The target is a putative transcription regulator containing a helix-turn-helix domain. Its site lies near the N-terminus, where an extended strand leads into a helix, a loop and a second helix.

Target sequence: MATRTAPLTRYMELVAAFPLRPLRSEAQLDRAIKVVDGLIDQAKRTKDEEDYLDVLGTLIEGYEEVHHPMGEVSGIGMLIHLMEARGVNQAGVSQGASLPLSTVSEILAGKRKLNVKHIKALSRFFKVAPGLFIDQQ

Starting nanobody: QVQLQESGGGLVQPGGSLRLSCAASGSTISDNAVGWYRQAPGKQREPVAISLDESELLYAEPVKGRFTISRDNAQNKVYLQMNSLKPEDTAVYYCWLTDEEEGEQSWGQGTQVTVSS

Backbone model:
Amino acid sequence: MATRTAPLTRYMELVAAFPLRPLRSEAQLDRAIKVVDGLIDQAKRTKDEEDYLDVLGTLIEGYEEVHHPMGEVSGIGMLIHLMEARGVNQAGVSQGASLPLSTVSEILAGKRKLNVKHIKALSRFFKVAPGLFIDQQ
Amino acid sequence: QVQLQESGGGLVQPGGSLRLSCAASGSTISDNAVGWYRQAPGKQREPVAISLDESELLYAEPVKGRFTISRDNAQNKVYLQMNSLKPEDTAVYYCWLTDEEEGEQSWGQGTQVTVSS
């Protein structure tokens, strides 16, 4: 009904071109990264551009943490990925891999590191190569 | 594929008016931000006016109060009414649309506006 007018600041220009909303696809992620790259490639950035980058960067990190957890923990990230892909919860992993539920829970929470026994059990249950769970630090 | 076709540019005396029109095809404007940029000789292209949706309009400071952006979602068109034109408004004016879901920008070919005695 009513229209509102506001200044066309650099921040609002950026928001209009690529809104700051949760990313929901790889295509959206790819475009968000291109927007970030374009701003980073500039020799100088205004305060508006820095603020926009900060928010967009947070959205990208959030998406990557859920969908591409490879950079932090390859073993735990792979376990989460396989659980999501196969529709298996912690109890299902515990029963299928014959690991105590507390062990599965602590691994997923980062409180217990994967060891050779865990990797063998998980790789056997998910029918994948054990190397997928090995931390490559 | 989105296509944008501008019209309405020309030569006008200071203080005069022009109305730019942009017809969009390949995408609807109703769900998207649309607007106008301009590029004067020797300068970088700059935003002039952006309609985020039917109710939220953004204007660059130099044109506030003189230019009015509007849209016709039914005809898939966007307009720029330019009043009280000044020589410094001389530029090529580009229609602009971004797909909110995909973040892809589309540009028209540009229409020349010249404000001169």

Numbering is sequential along each chain, rather than by an antibody scheme. All structures and changes in binding described here are computed predictions, not measurements.

At the start, the binder's CDR2 pairs backbone to backbone with target R4, A6 and L8. Binder framework residues Y37 and P47 meet target E13, while CDR3 runs from target A16 and A17 toward R21, Q28 and R31. Each round mutates the parent sequence, the best design so far, and is compared with it.

## Round 1: position 56

The mutation E to T at position 56 is predicted to weaken binding greatly. In the parent sequence this CDR2 glutamate only grazes target R4, yet the variant cannot be placed reliably on the target. So slight a contact does not explain the result.

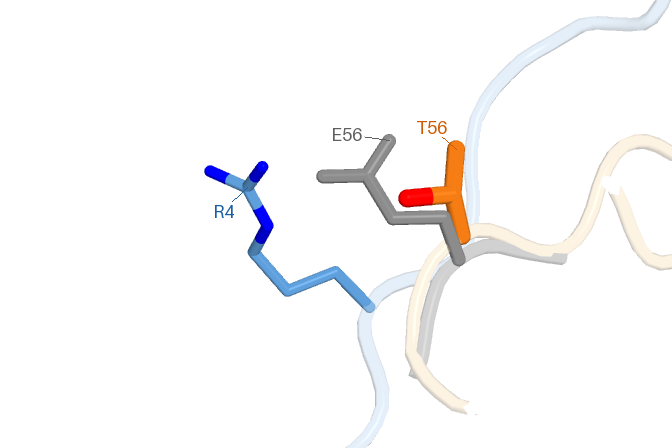
E to T at position 56 beside target R4, with the old side chain gray, the new one orange and the target blue. In every panel, a dashed line is a polar contact in that particular model; a bond that most other predictions lack is treated as absent in the text.

## Round 2: positions 55 and 59

Together, S to H at position 55 and Y to F at position 59 sharply weaken predicted binding. Both original residues hydrogen-bond to the target's backbone, and binder Y59 also rests against target T5. The variant has no dependable pose, so either the bulkier histidine or the loss of a hydroxyl may disturb the strand pairing.

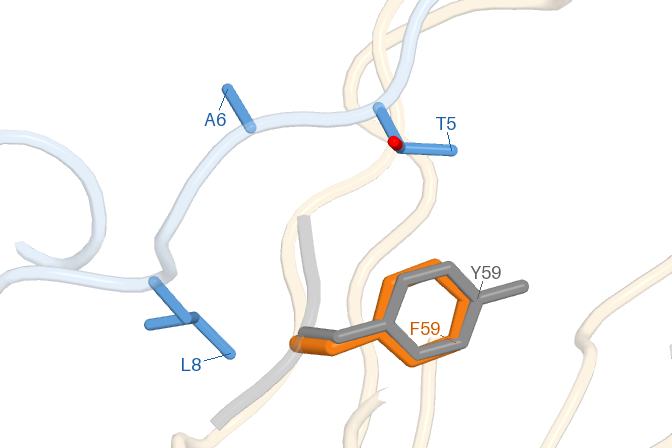
Y to F at position 59, with target T5, A6 and L8.

## Round 3: positions 29, 56 and 102

Combining I to V at position 29, E to T at position 56 and E to S at position 102 is predicted to strengthen binding, and all three enter the parent sequence. Binder position 29 makes no lasting contact either way, 56 still grazes target R4, and 102 gives up a backbone hydrogen bond to target R31. These contacts do not account for the gain. Threonine 56 fares badly alone, so its effect appears to depend on context.

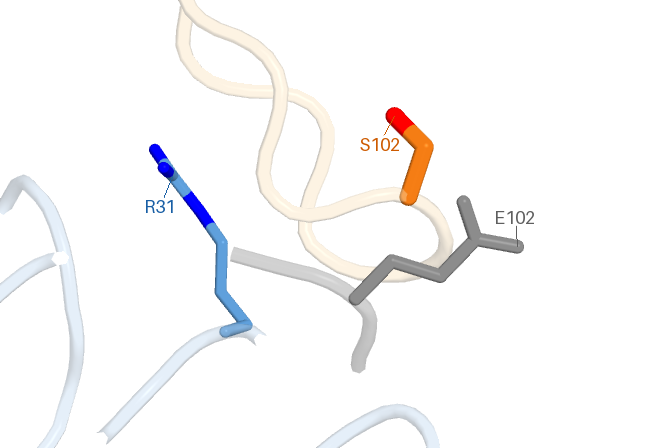
E to S at position 102, near target R31.

## Round 4: position 105

Changing Q to Y at position 105 is expected to weaken binding severely. The glutamine lightly brushes target A17 and R31, and with tyrosine no convincing complex emerges. A rigid ring may be hard to fit at this edge.

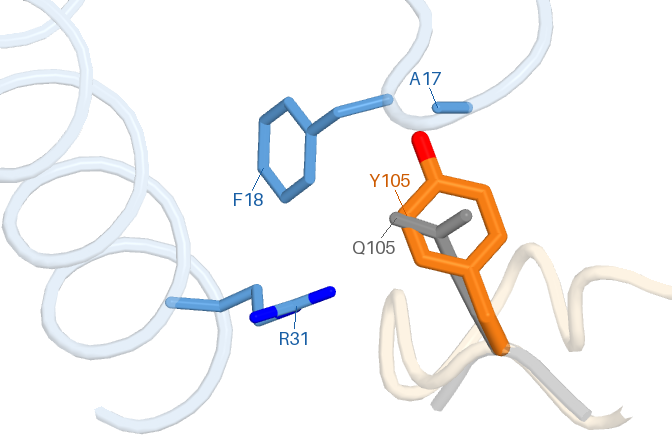
Q to Y at position 105, with target A17, F18 and R31.

## Round 5: positions 99 and 103

With D to E at position 99 and G to Y at position 103, predicted binding strengthens, and both mutations are kept. Binder G103 offers a backbone hydrogen bond to target R31, whereas the tyrosine lies against target F18, P19 and Q28. Aromatic rings pack well with phenylalanine and proline, and binder position 99 has no persistent contact in either form. The tyrosine is thus a plausible cause, though it is not tested alone.

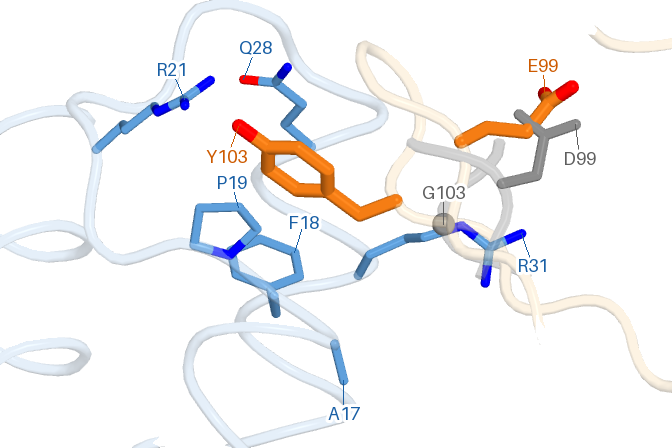
G to Y at position 103 and D to E at position 99, with target residues including F18, P19, Q28 and R31.

## Round 6: position 31

In CDR1, D to I at position 31 is predicted to strengthen binding and is carried forward. Neither side chain steadily touches the target, but binder N32 gains a hydrogen bond to the backbone of target A16, and binder A33 now packs against that same residue. The isoleucine may act indirectly, by reshaping its loop.

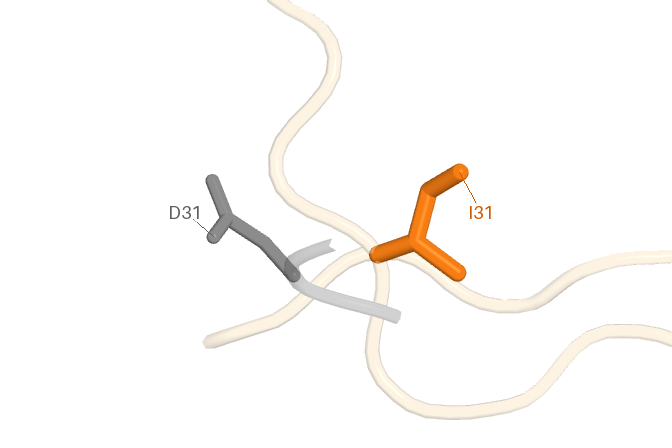
D to I at position 31, with no target residue near enough to draw.

## Round 7: position 57

The mutation L to E at position 57 leaves predicted binding about the same and is not adopted. Both residues touch target T3 and form backbone hydrogen bonds with target R4 and A6. Main-chain pairing probably explains why even a charge is tolerated.

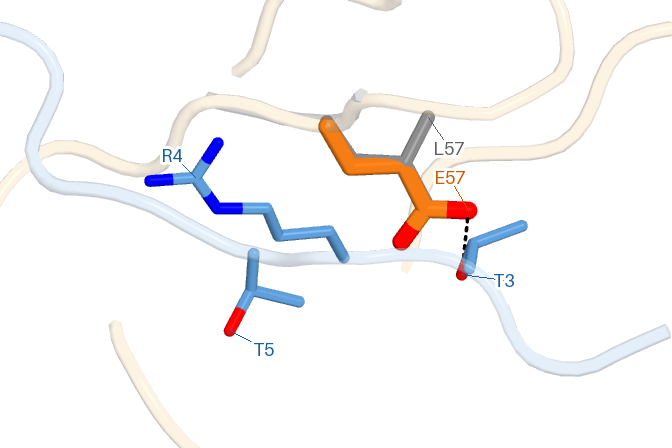
L to E at position 57, alongside target T3, R4 and T5.

## Round 8: position 96

Changing W to F at position 96 weakens modelled binding. Tryptophan covers target A16 and A17, while phenylalanine keeps no steady contact, and the hydrogen bond from binder N32 to target A16 also disappears. Alanines project little from a helix, so the smaller ring may not reach them.

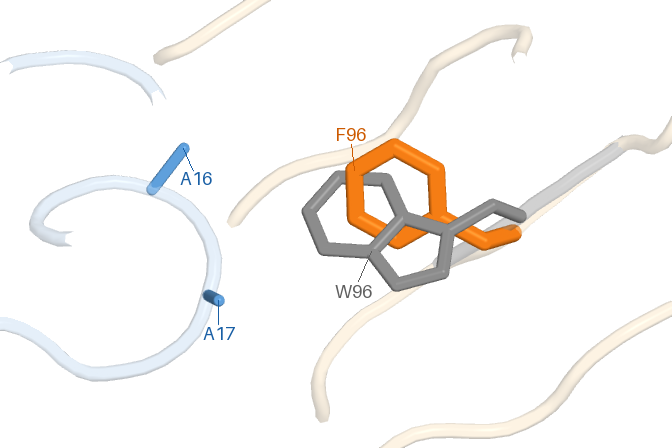
W to F at position 96, facing target A16 and A17.

## Round 9: positions 33, 56 and 102

The set of A to E at position 33, T to N at position 56 and S to G at position 102 is predicted to weaken binding greatly. No trustworthy pose remains. In the parent sequence, A33 sits against target A16, while the other two residues merely skim target R4 and R31. A large, charged group at binder position 33 is the natural suspect, but the effects cannot be separated.

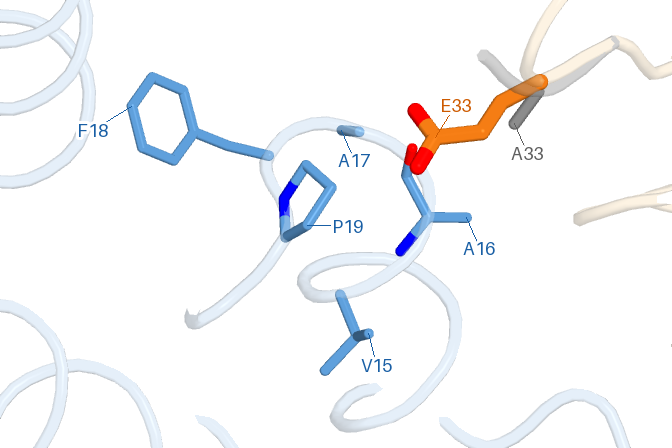
A to E at position 33, with target V15 through P19.

## Round 10: position 32

After N to S at position 32, predicted binding is essentially unchanged, and the parent sequence keeps asparagine. Serine loses the hydrogen bond to the backbone of target A16. That bond apparently adds little, perhaps because water can satisfy the same groups.

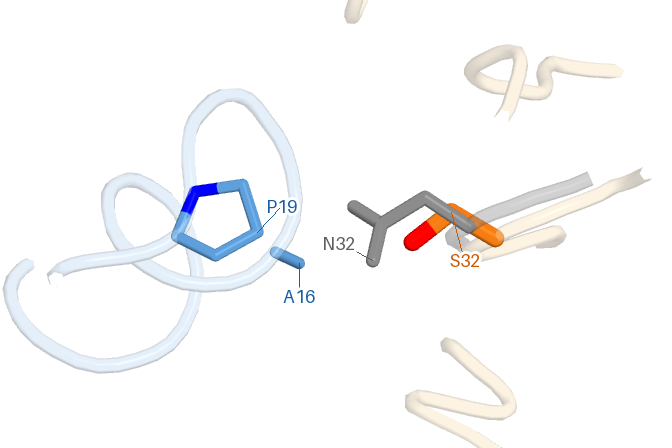
N to S at position 32, near target A16 and P19.

## Round 11: positions 59, 103 and 105

Mutating Y to N at position 59, Y to L at position 103 and Q to Y at position 105 drastically weakens computed binding. The pose becomes uncertain with two rings removed, one from target T5 and one from target F18, P19 and Q28. Tyrosine at binder position 105 is already damaging alone, so the cost of losing either ring is unknown.

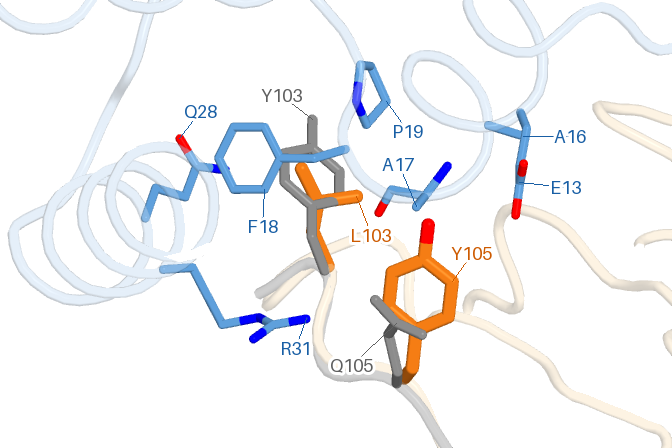
Y to L at position 103 and Q to Y at position 105, with target residues including A17, F18, P19, Q28 and R31.

## Round 12: position 96

The mutation W to H at position 96 is predicted to weaken binding. Packing against target A16 and A17 is lost. New contacts, from binder I50 to target E13 and from binder T98 to the backbone of target A16, do not make up for it. Histidine and phenylalanine both fall short, suggesting that tryptophan's breadth matters.

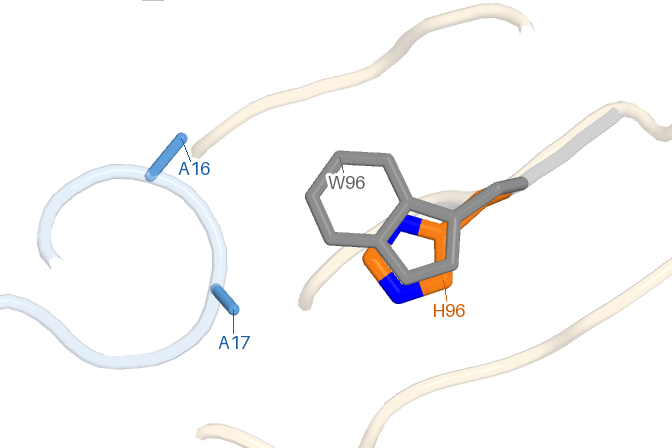
W to H at position 96, facing target A16 and A17.

## Round 13: positions 33 and 98

Pairing A to Y at position 33 with T to F at position 98 weakens predicted binding by a wide margin. The original residues fit against target A16 and A17 respectively, and the variant finds no reliable placement. Either ring, or both, may crowd this close approach to the helix.

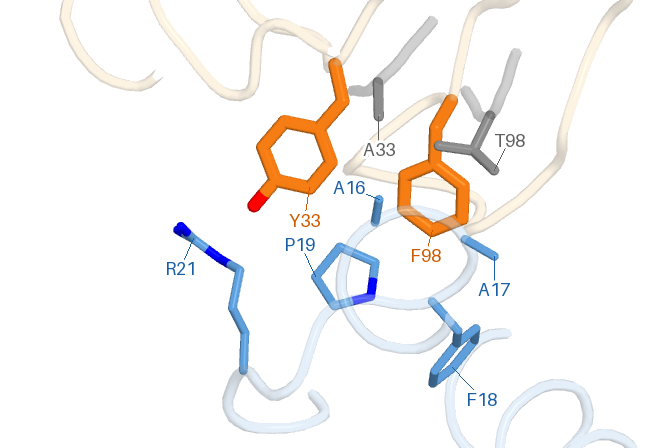
A to Y at position 33 and T to F at position 98, with target A16 through P19 and R21.

## Round 14: position 33

On its own, A to D at position 33 is expected to weaken binding greatly. Alanine's contact with target A16 gives way to an ill-defined complex. Burying a carboxylate against a nonpolar surface is costly, which may explain this result and contribute to that of round 9. Every variant with a larger residue here fares poorly, so size may also matter.

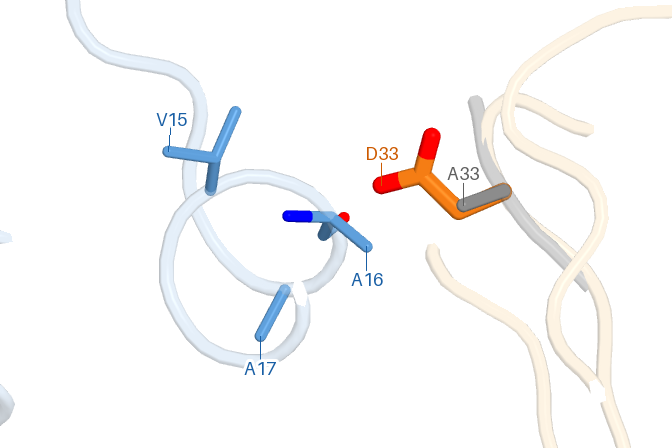
A to D at position 33, with target V15, A16 and A17.

## Round 15: positions 59 and 98

When Y to L at position 59 accompanies T to Y at position 98, modelled binding weakens sharply. The parent residues lean on target T5 and A17 respectively, while the variant's position is unresolved. Lost packing along the strand and crowding at the helix are both possible, and neither is isolated.

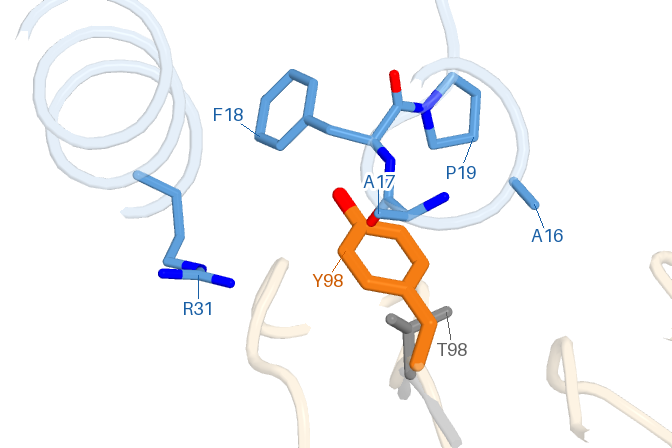
T to Y at position 98, with target A16 through P19 and R31.

## Round 16: position 57

Changing L to V at position 57 makes little difference to predicted binding, so leucine stays. Valine, a residue well suited to strands, retains the contact with target T3 and the backbone bonds to target R4 and A6. Its added contact with target T5 brings no evident benefit.

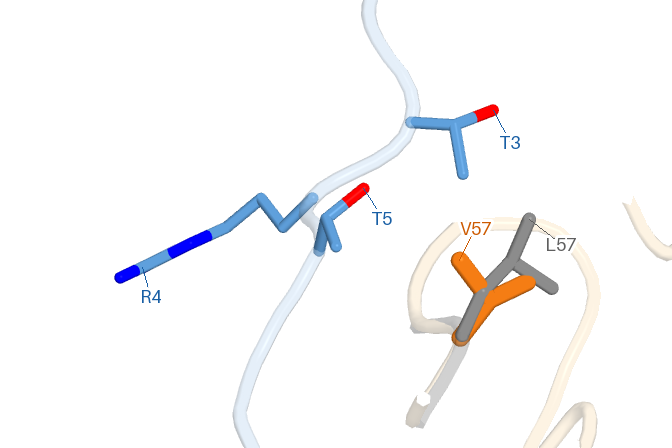
L to V at position 57, alongside target T3, R4 and T5.

## Round 17: position 57

With L to M at position 57, predicted binding holds roughly level, and the parent sequence stands. Methionine loses the contact with target T3 but preserves the pairing with target R4 and A6. Once more, the backbone seems to do the work.

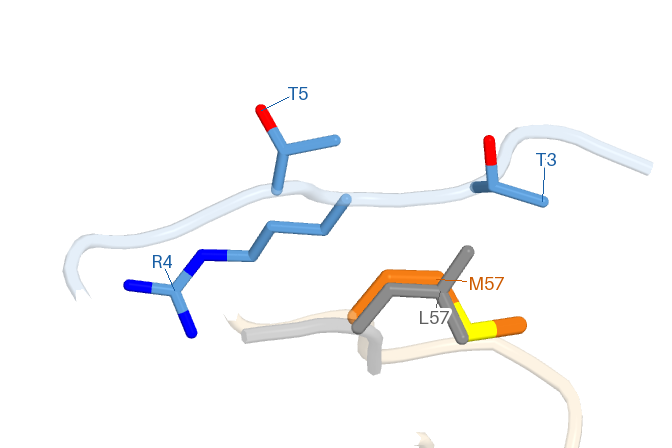
L to M at position 57, alongside target T3, R4 and T5.

## The resulting design

The best design is that of round 6, predicted to bind far more strongly than the start. It carries I to V at position 29, D to I at position 31, E to T at position 56, D to E at position 99, E to S at position 102 and G to Y at position 103.

Final sequence: QVQLQESGGGLVQPGGSLRLSCAASGSTVSINAVGWYRQAPGKQREPVAISLDESTLLYAEPVKGRFTISRDNAQNKVYLQMNSLKPEDTAVYYCWLTEEESYEQSWGQGTQVTVSS

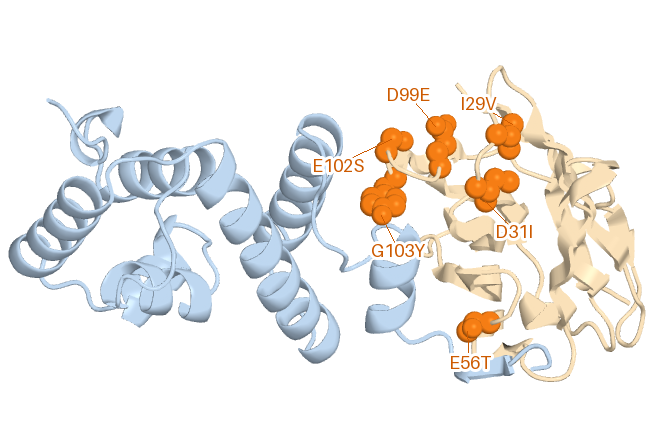
The whole final complex, with the target pale blue, the binder pale orange and the side chains that differ from the start as orange spheres.

## What this target wants

The predictions favor a binder that pairs with the target's strand through the backbone of positions 55, 57 and 59. Position 57 accepts leucine, glutamate, valine or methionine. Tyrosine is the safer choice at 59, although it is only ever replaced alongside other mutations.

Against target A16 and A17, they favor a broad tryptophan at binder position 96, a small alanine at 33 and probably a compact residue such as threonine at 98. Tyrosine at binder position 103 appears to suit target F18, P19 and Q28, and isoleucine at 31 is preferred to aspartate despite making no steady contact. The modelled interface also includes nonpolar packing by binder P47, I50, L52 and L58, a hydrogen bond from binder Y37 to target E13, and a salt bridge from binder E100 to target R21, all untested by mutation.

The predictions argue against smaller rings at binder position 96, acidic residues at 33 and tyrosine at 105, and, less certainly, against bulky aromatics at 33 and 98.